The target, a PqqD family protein from Lachnospiraceae: MERDEKSSVTLSSSETQEHLPEGTKEENVRVFRANPNFLLREVAGESVLVPVGEAGMFENSVISLNETCSFLWKLFQEPRSAEDVIAEARKEYSDPDGEMEQGIKDFIREYLQYGLLKEE

The starting binder, an antibody Fv: VH: QITLKESGPTLVKPTQTLTLTCTVSGFFARKNNVHWIRQPPGKALEWLGVILEFGLVFYNAAFMSRLTITKDNSKNQVVLTMNNMDPVDTATYYCARSGTSDESPAYWGQGTLVTVSS VL: DIQMTQSPSSLSASVGDRVTITCKASQDVEFGLAWYQQKPGKAPKLLIYDASDLDTGVPDRFSGSGYGTDFTFTISSLQPEDIATYFCQQHYYMPQTFGQGTKLEIK

The predicted pose of the binder on its target:
């Protein structure tokens, strides 16, 4: 399988750091939520994200999700870590090729890149 | 060597559905963003949409009601389907891969002319 | 949609001439601007991305500049093989949009 590289575009760094004293249990867990400027709708049997509000960069485009991505999008309506979402996906889908964990991480990376997910 | 090649019918009747296949080589479709773009004879290029690495698709809203872009990763192919074709849809249709530095279509297929006529 | 307006729509120049083509976006597209060359019957070829960066293998006589809404494409010394239509394209907004093109001929 072809890996990473040359997919498309630039990266920005996404390092986070807590300045609290040690002992805070949440400081190393990255949490993501769906951008509220996109609403999931079913149109003619397809799941689409409709931009609303401050999504003007996508004003004249429509974003289509397949069934698996629609499932993941719905989970991110609440703030969740990658680990939380992986656990929920394992309840609903089998993973015979062992690719689920990486696929969900790739989903998060791509959706962050295009502002569809936000890190909290 | 990176190549893309469009294939499908060159003549379509009004109201019919067009299906074009972009077969890629030298890279994996599943790991790259692939655009569909068309050029009516003597006119500017029109961007139709892009399918991203992990299946997210952005469509030009002007075409969304008629347009579907999918990947078949087992065949290393990206497929365009456009319903309800009209003579104004006569154009050369291209698939293209984004470059490594930005989202500009950088590697283009040769294109295929589709004529929509009775 | 973002309108991309090129000037001039056509031009004729001699080998060795400096050629300049401009592109104006109807809204701020930052550096999200590319330039393409298209010869008759052929697919477009990317020359310049991010307003000023040459794509791999593109000769140094091609250059681009600009930011925001006003962009310039230059061929410093026109060669016979540069006969083509040139057009700009923005990719900052979706849908991506293209200029109408500038047809370049050699006198």
């Amino acid at each position: 399988m072809e890996r990473d590289e040359k997919s498309s575009v630039t990266l920005s760094s996404s390092e986070t750091q807590e300045h609290l004293p040690e002992g805070t249990k949440e400081e190393n867990v990255r949490v993501f939520r769906a951008n509220p400027n996109f609403l999931l709708r079913e149109v003619a049997g397809e799941s689409v994200l409709v931009p609303v509000g401050e999504a003007g960069m996508f004003e004249n485009s429509v974003i289509s999700l397949n069934e698996t991505c629609s499932f993941l999008w719905k989970l991110f309506q609440e703030p969740r870590s990658a680990e939380d979402v992986i656990a929920e996906a394992r309840k609903e889908y089998s993973d015979p090729d062992g690719e689920m964990e990486q696929g969900i991480k790739d989903f998060i990376r791509e959706y962050l890149q295009y502002g569809l997910l936000k890190e909290e | 060597q990176i190549t893309l090649k469009e294939s499908g019918p060159t003549l379509v009747k009004p109201t019919q559905t067009l299906t074009l296949t972009c077969t890629v080589s030298g890279f994996f479709a599943r790991k790259n963003n692939v655009h569909w773009i068309r050029q009516p004879p003597g006119k500017a290029l029109e961007w139709l949409g892009v399918i991203l690495e992990f299946g997210l698709v952005f469509y030009n809203a002007a075409f969304m009601s008629r347009l579907t872009i999918t990947k078949d990763n087992s065949k290393n192919q990206v497929v365009l389907t456009m319903n309800n074709m009209d003579p104004v849809d006569t154009a050369t249709y291209y698939c293209a891969r984004s470059g490594t530095s930005d989202e500009s279509p950088a590697y283009w297929g040769q294109g295929t002319l589709v004529t929509v006529s009775s | 949609d973002i309108q991309m307006t090129q000037s001039p729509s056509s031009l004729s120049a001699s080998v060795g001439d400096r050629v300049t083509i401009t592109c104006k976006a109807s809204q701020d597209v930052e550096f999200g601007l590319a330039w393409y060359q298209q010869k008759p019957g052929k697919a477009p070829k990317l020359l310049i991305y991010d307003a000023s960066d040459l794509d791999t293998g593109v000769p140094d006589r091609f250059s681009g500049s600009g930011y925001g809404t006003d962009f310039t494409f230059t061929i410093s010394s026109l060669q016979p093989e540069d006969i083509a239509t040139y057009f700009c394209q923005q990719h900052y907004y979706m849908p991506q949009t293209f200029g109408q093109g500038t047809k370049l001929e050699i006198k």

At the site, heavy Val57, Tyr59 and Ala61 made backbone hydrogen bonds along a target strand and loop, to Ser64, Val62 and Asn60. Heavy Leu52 and Phe54 lay against the target helix bearing Glu110, while light CDR-L3 met the loop around target Met57. Numbering is sequential along each chain, not by an antibody scheme. All structures and outcomes here were computed, and none came from an assay.

## Mutant 1

With heavy F54E/V57D/F58Y/R97L introduced, predicted affinity fell sharply. No reliable pose emerged. Heavy Phe54 had rested on target Asp106 and Glu110, so a glutamate there may have been repelled, though the four mutations were not separated.

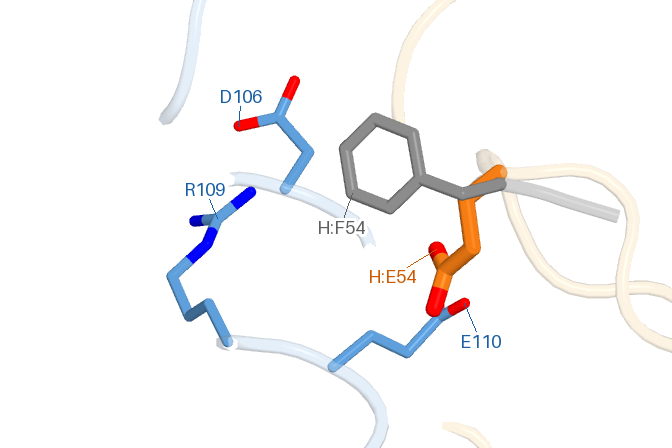
Heavy F54E laid onto the earlier pose, with the old side chain gray, the new one orange, and target Asp106, Arg109 and Glu110 blue. Dashes in these pictures mark polar contacts in a single prediction; some don't hold up in repeat predictions, and the text doesn't count them.

## Mutant 2

Binding was modelled for heavy K31Q/N32Y, and the result was a loss relative to the working design. Neither original residue had held a steady target contact and the mutant's placement was uncertain, so contacts did not explain it.

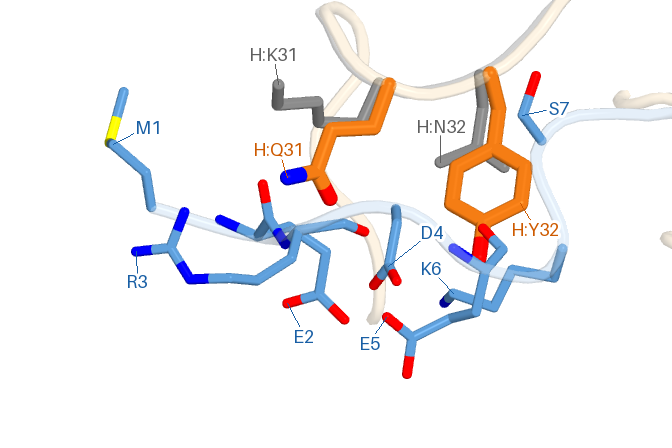
Heavy K31Q/N32Y laid onto the earlier pose, with target Met1 through Ser7.

## Mutant 3

According to the model, heavy L56R likely diminished binding greatly. The leucine had nestled against target Ile63, Tyr111 and Leu116, whereas arginine gave no dependable pose. A long, charged side chain probably suited this hydrophobic patch poorly.

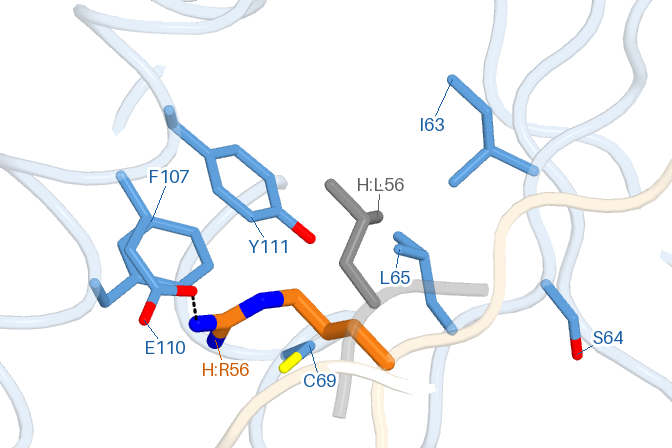
Heavy L56R with target Ile63, Leu65 and Tyr111.

## Mutant 4

The heavy F54R/Y59P mutant looked like a step backward in predicted binding. Its pose was unresolved. Heavy Tyr59 had paired with the backbone of target Val62, and proline, lacking an amide hydrogen, may have disrupted that pairing. The arginine's own effect beside the target's acidic residues remained unknown.

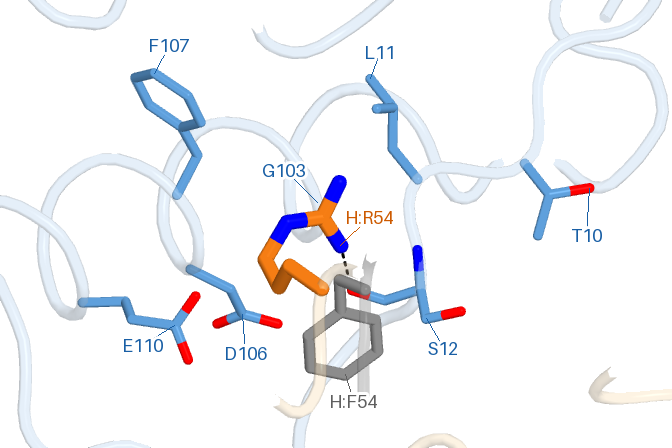
Heavy F54R with target Asp106, Phe107 and Glu110.

## Mutant 5

Heavy K31Q/L56Y/G99S/E103M was predicted to disfavor complex formation strongly. No convincing complex formed in the model. Methionine could not be expected to keep the hydrogen bond from heavy Glu103 to target Tyr114, and tyrosine may have been too bulky at heavy position 56.

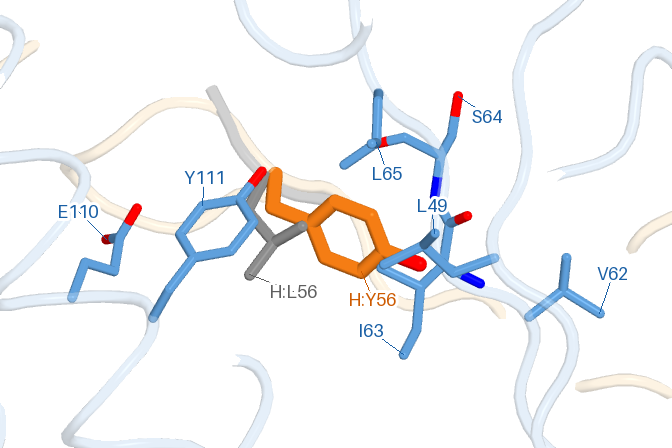
Heavy L56Y laid onto the earlier pose, with target Ile63, Leu65 and Tyr111.

## Mutant 6

In the prediction, heavy F54L seemed to bind more strongly than the working design. Leucine kept the contacts with target Asp106 and Glu110 and added Phe107. The pose shifted, bringing heavy Leu56 against target Leu65 and heavy Ala61 against target Ser61. The smaller hydrophobic side chain probably let the loop settle more snugly. This mutant became the working design.

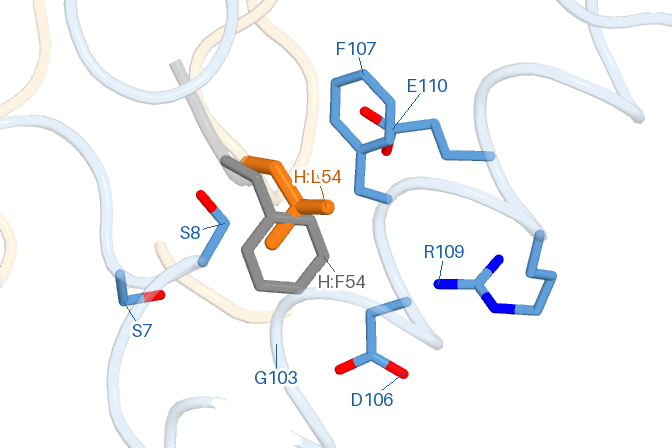
Heavy F54L with target Asp106, Phe107 and Glu110.

## Mutant 7

With heavy L54Y/Y59W and light Y92V/Y93L introduced, computed affinity dropped steeply. The binder could not be placed reliably. The mutations returned a ring to heavy position 54 and removed both light tyrosines lying against target Met57, and either change could have contributed.

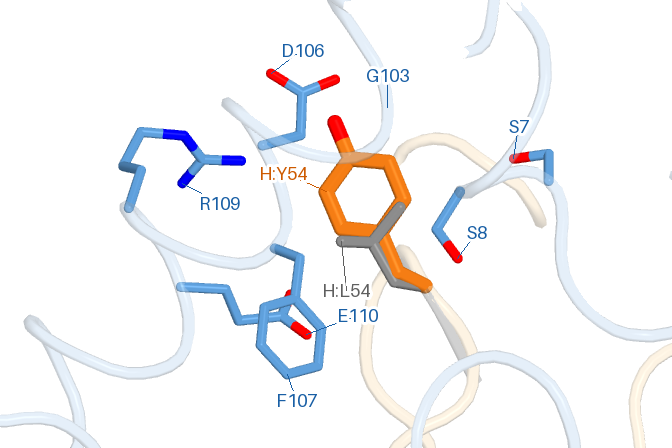
Heavy L54Y laid onto the earlier pose, with target Asp106, Phe107 and Glu110.

## Mutant 8

For heavy E53L/L56A, the binding calculation returned a large gain over the working design. Heavy Glu53 had formed a salt bridge with target Arg109 but sat close to the like charge of target Glu110. Leucine instead packed against target Asp106 and Glu110, with a backbone hydrogen bond to the latter. Heavy Ala56 touched target Cys69, where leucine had met Ile63, Leu65 and Tyr111.

The pose shifted again. Heavy Arg30 gained a salt bridge to target Glu99, heavy Asn33 bonded to target Glu110, and heavy Leu54 traded target Asp106 and Glu110 for Gly103. Relief of repulsion and a closer fit were both plausible, but neither mutation was tested alone. Both were carried forward.

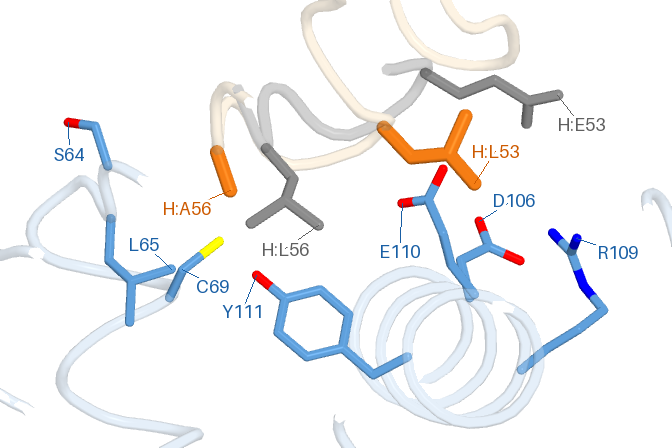
Heavy E53L/L56A with target Cys69, Asp106, Arg109 and Glu110.

## Mutant 9

From what the model said, heavy G55N/S101V with light S52Q/P95H likely weakened binding severely. No trustworthy pose was found. Light Pro95 had rested on target Asn60 and heavy Gly55 had grazed target Asn66, so the replacements may have crowded those spots or reshaped the loops.

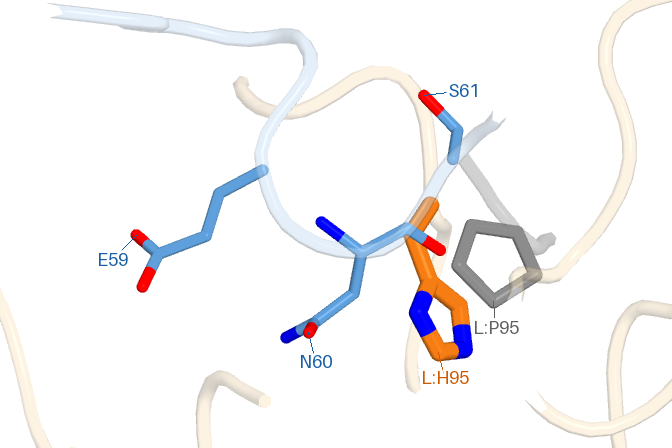
Light P95H with target Glu59, Asn60 and Ser61.

## Mutant 10

Heavy R30T/T100K with light Y93S/M94V looked, as modelled, like a long step backward. The salt bridge from heavy Arg30 to target Glu99 disappeared, and heavy Lys100 found no steady partner. Both light residues still met target Met57, but light Val94 touched target Ser61 in place of Tyr114. These changes did not single out a cause.

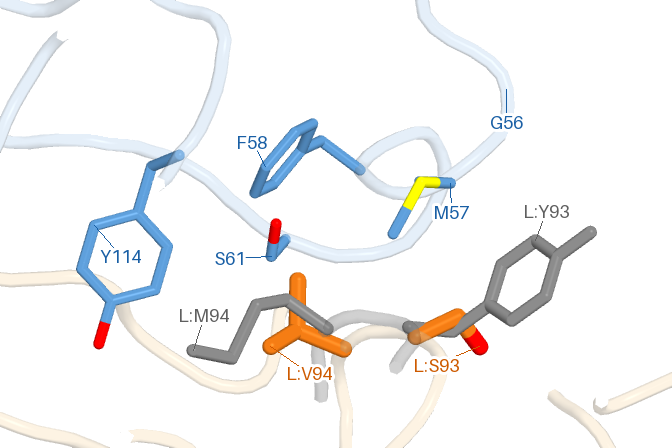
Light Y93S/M94V with target Met57, Phe58, Ser61 and Tyr114.

## Mutant 11

Heavy R30L/L54I/Y59L with light F31L was computed to disfavor the complex heavily. Its geometry stayed uncertain. The charge pairing with target Glu99 was removed, and beta-branched isoleucine may have fitted less well than heavy Leu54 against target Gly103 and Phe107.

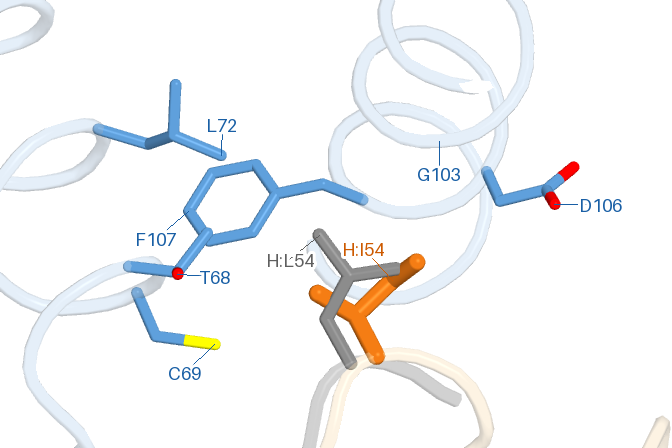
Heavy L54I laid onto the earlier pose, with target Cys69, Gly103 and Phe107.

## Mutant 12

Heavy G55Q seemed, by prediction, to bind far less strongly than the working design. Glutamine only brushed target Ser64 and Asn66, while heavy Leu54 lost target Gly103 and heavy Ala56 lost target Cys69. Glycine probably allowed a turn or close approach that seated both neighbors.

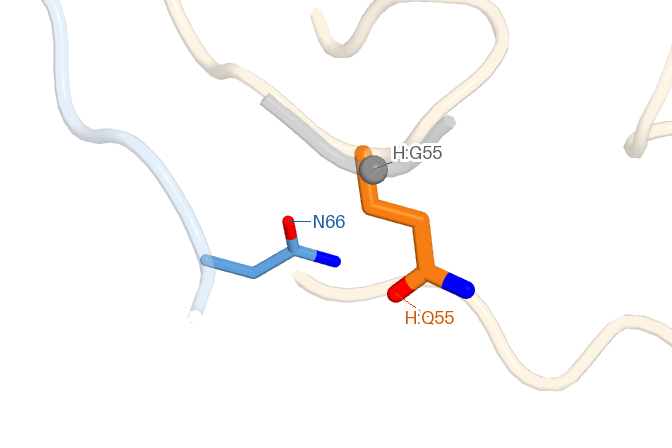
Heavy G55Q with target Asn66.

## Mutant 13

With heavy R30T/F58L/S101D and light M94T introduced, predicted affinity rose. Light Thr94 gave up methionine's packing against target Phe58 and Tyr114, kept the backbone bond to Met57, and added hydrogen bonds to Glu59, Asn60 and Ser61. A small polar residue plausibly suited this target loop.

Heavy Leu58 retained the contacts with target Phe58, Ile63 and Tyr114, and heavy Asp101 made no steady contact. Heavy R30T again removed the salt bridge, which was therefore dispensable in this setting. No mutation was isolated, and all four entered the working design.

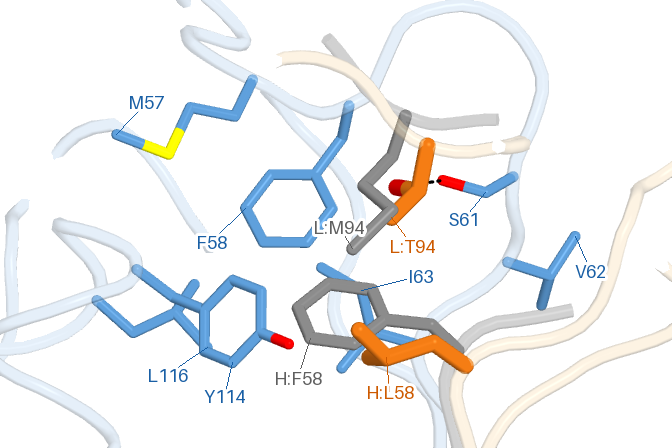
Light M94T and heavy F58L with target Met57, Phe58, Ser61, Ile63 and Tyr114.

## Mutant 14

Binding was computed for heavy L52V/L54I/G55T/E103R, and the result was a large loss relative to the working design. No pose was well supported. Heavy Glu103 had hydrogen-bonded to target Gln113 and Tyr114, so reversing its charge may have hurt, as may placing three beta-branched residues in CDR-H2, one at the glycine.

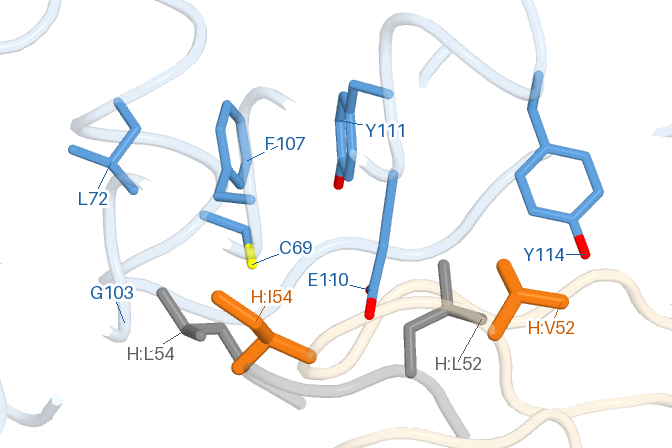
Heavy L52V/L54I with target Gly103, Phe107 and Glu110.

## The final design

Mutant 13 was the best overall, with predicted binding far better than at the start. It carried heavy R30T/E53L/F54L/L56A/F58L/S101D and light M94T.

Final sequence: VH: QITLKESGPTLVKPTQTLTLTCTVSGFFATKNNVHWIRQPPGKALEWLGVILLLGAVLYNAAFMSRLTITKDNSKNQVVLTMNNMDPVDTATYYCARSGTDDESPAYWGQGTLVTVSS VL: DIQMTQSPSSLSASVGDRVTITCKASQDVEFGLAWYQQKPGKAPKLLIYDASDLDTGVPDRFSGSGYGTDFTFTISSLQPEDIATYFCQQHYYTPQTFGQGTKLEIK

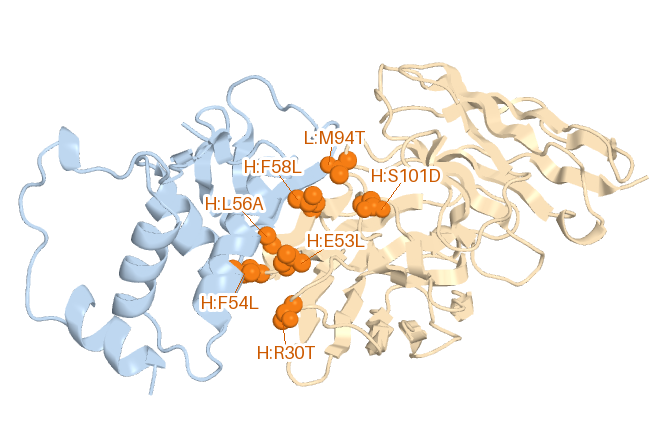
The whole final complex, target pale blue and binder pale orange, with side chains that differ from the start as orange spheres.

The predictions favored a binder anchored by backbone pairing from heavy Val57, Tyr59 and Ala61 to target Ser64, Val62 and Asn60. Beside that anchor they favored compact, nonpolar side chains: leucines at heavy 52 to 54 against the target helix, glycine at 55, alanine at 56 and a hydrophobic residue at 58. Polar contacts completed the interface, from heavy Lys31, Asn33 and Glu103 to target Asp106, Glu110 and Tyr114 respectively, and from light Thr94 to the target's Met57 loop, which light Tyr92 and Tyr93 also covered.

The clearest things to avoid were arginine at heavy 56 and glutamine in place of heavy Gly55. Combined mutants argued more tentatively against acidic residues facing target Asp106 and Glu110, tyrosine or isoleucine at heavy 54, proline in the pairing strand, and replacing heavy Glu103 or light Tyr93.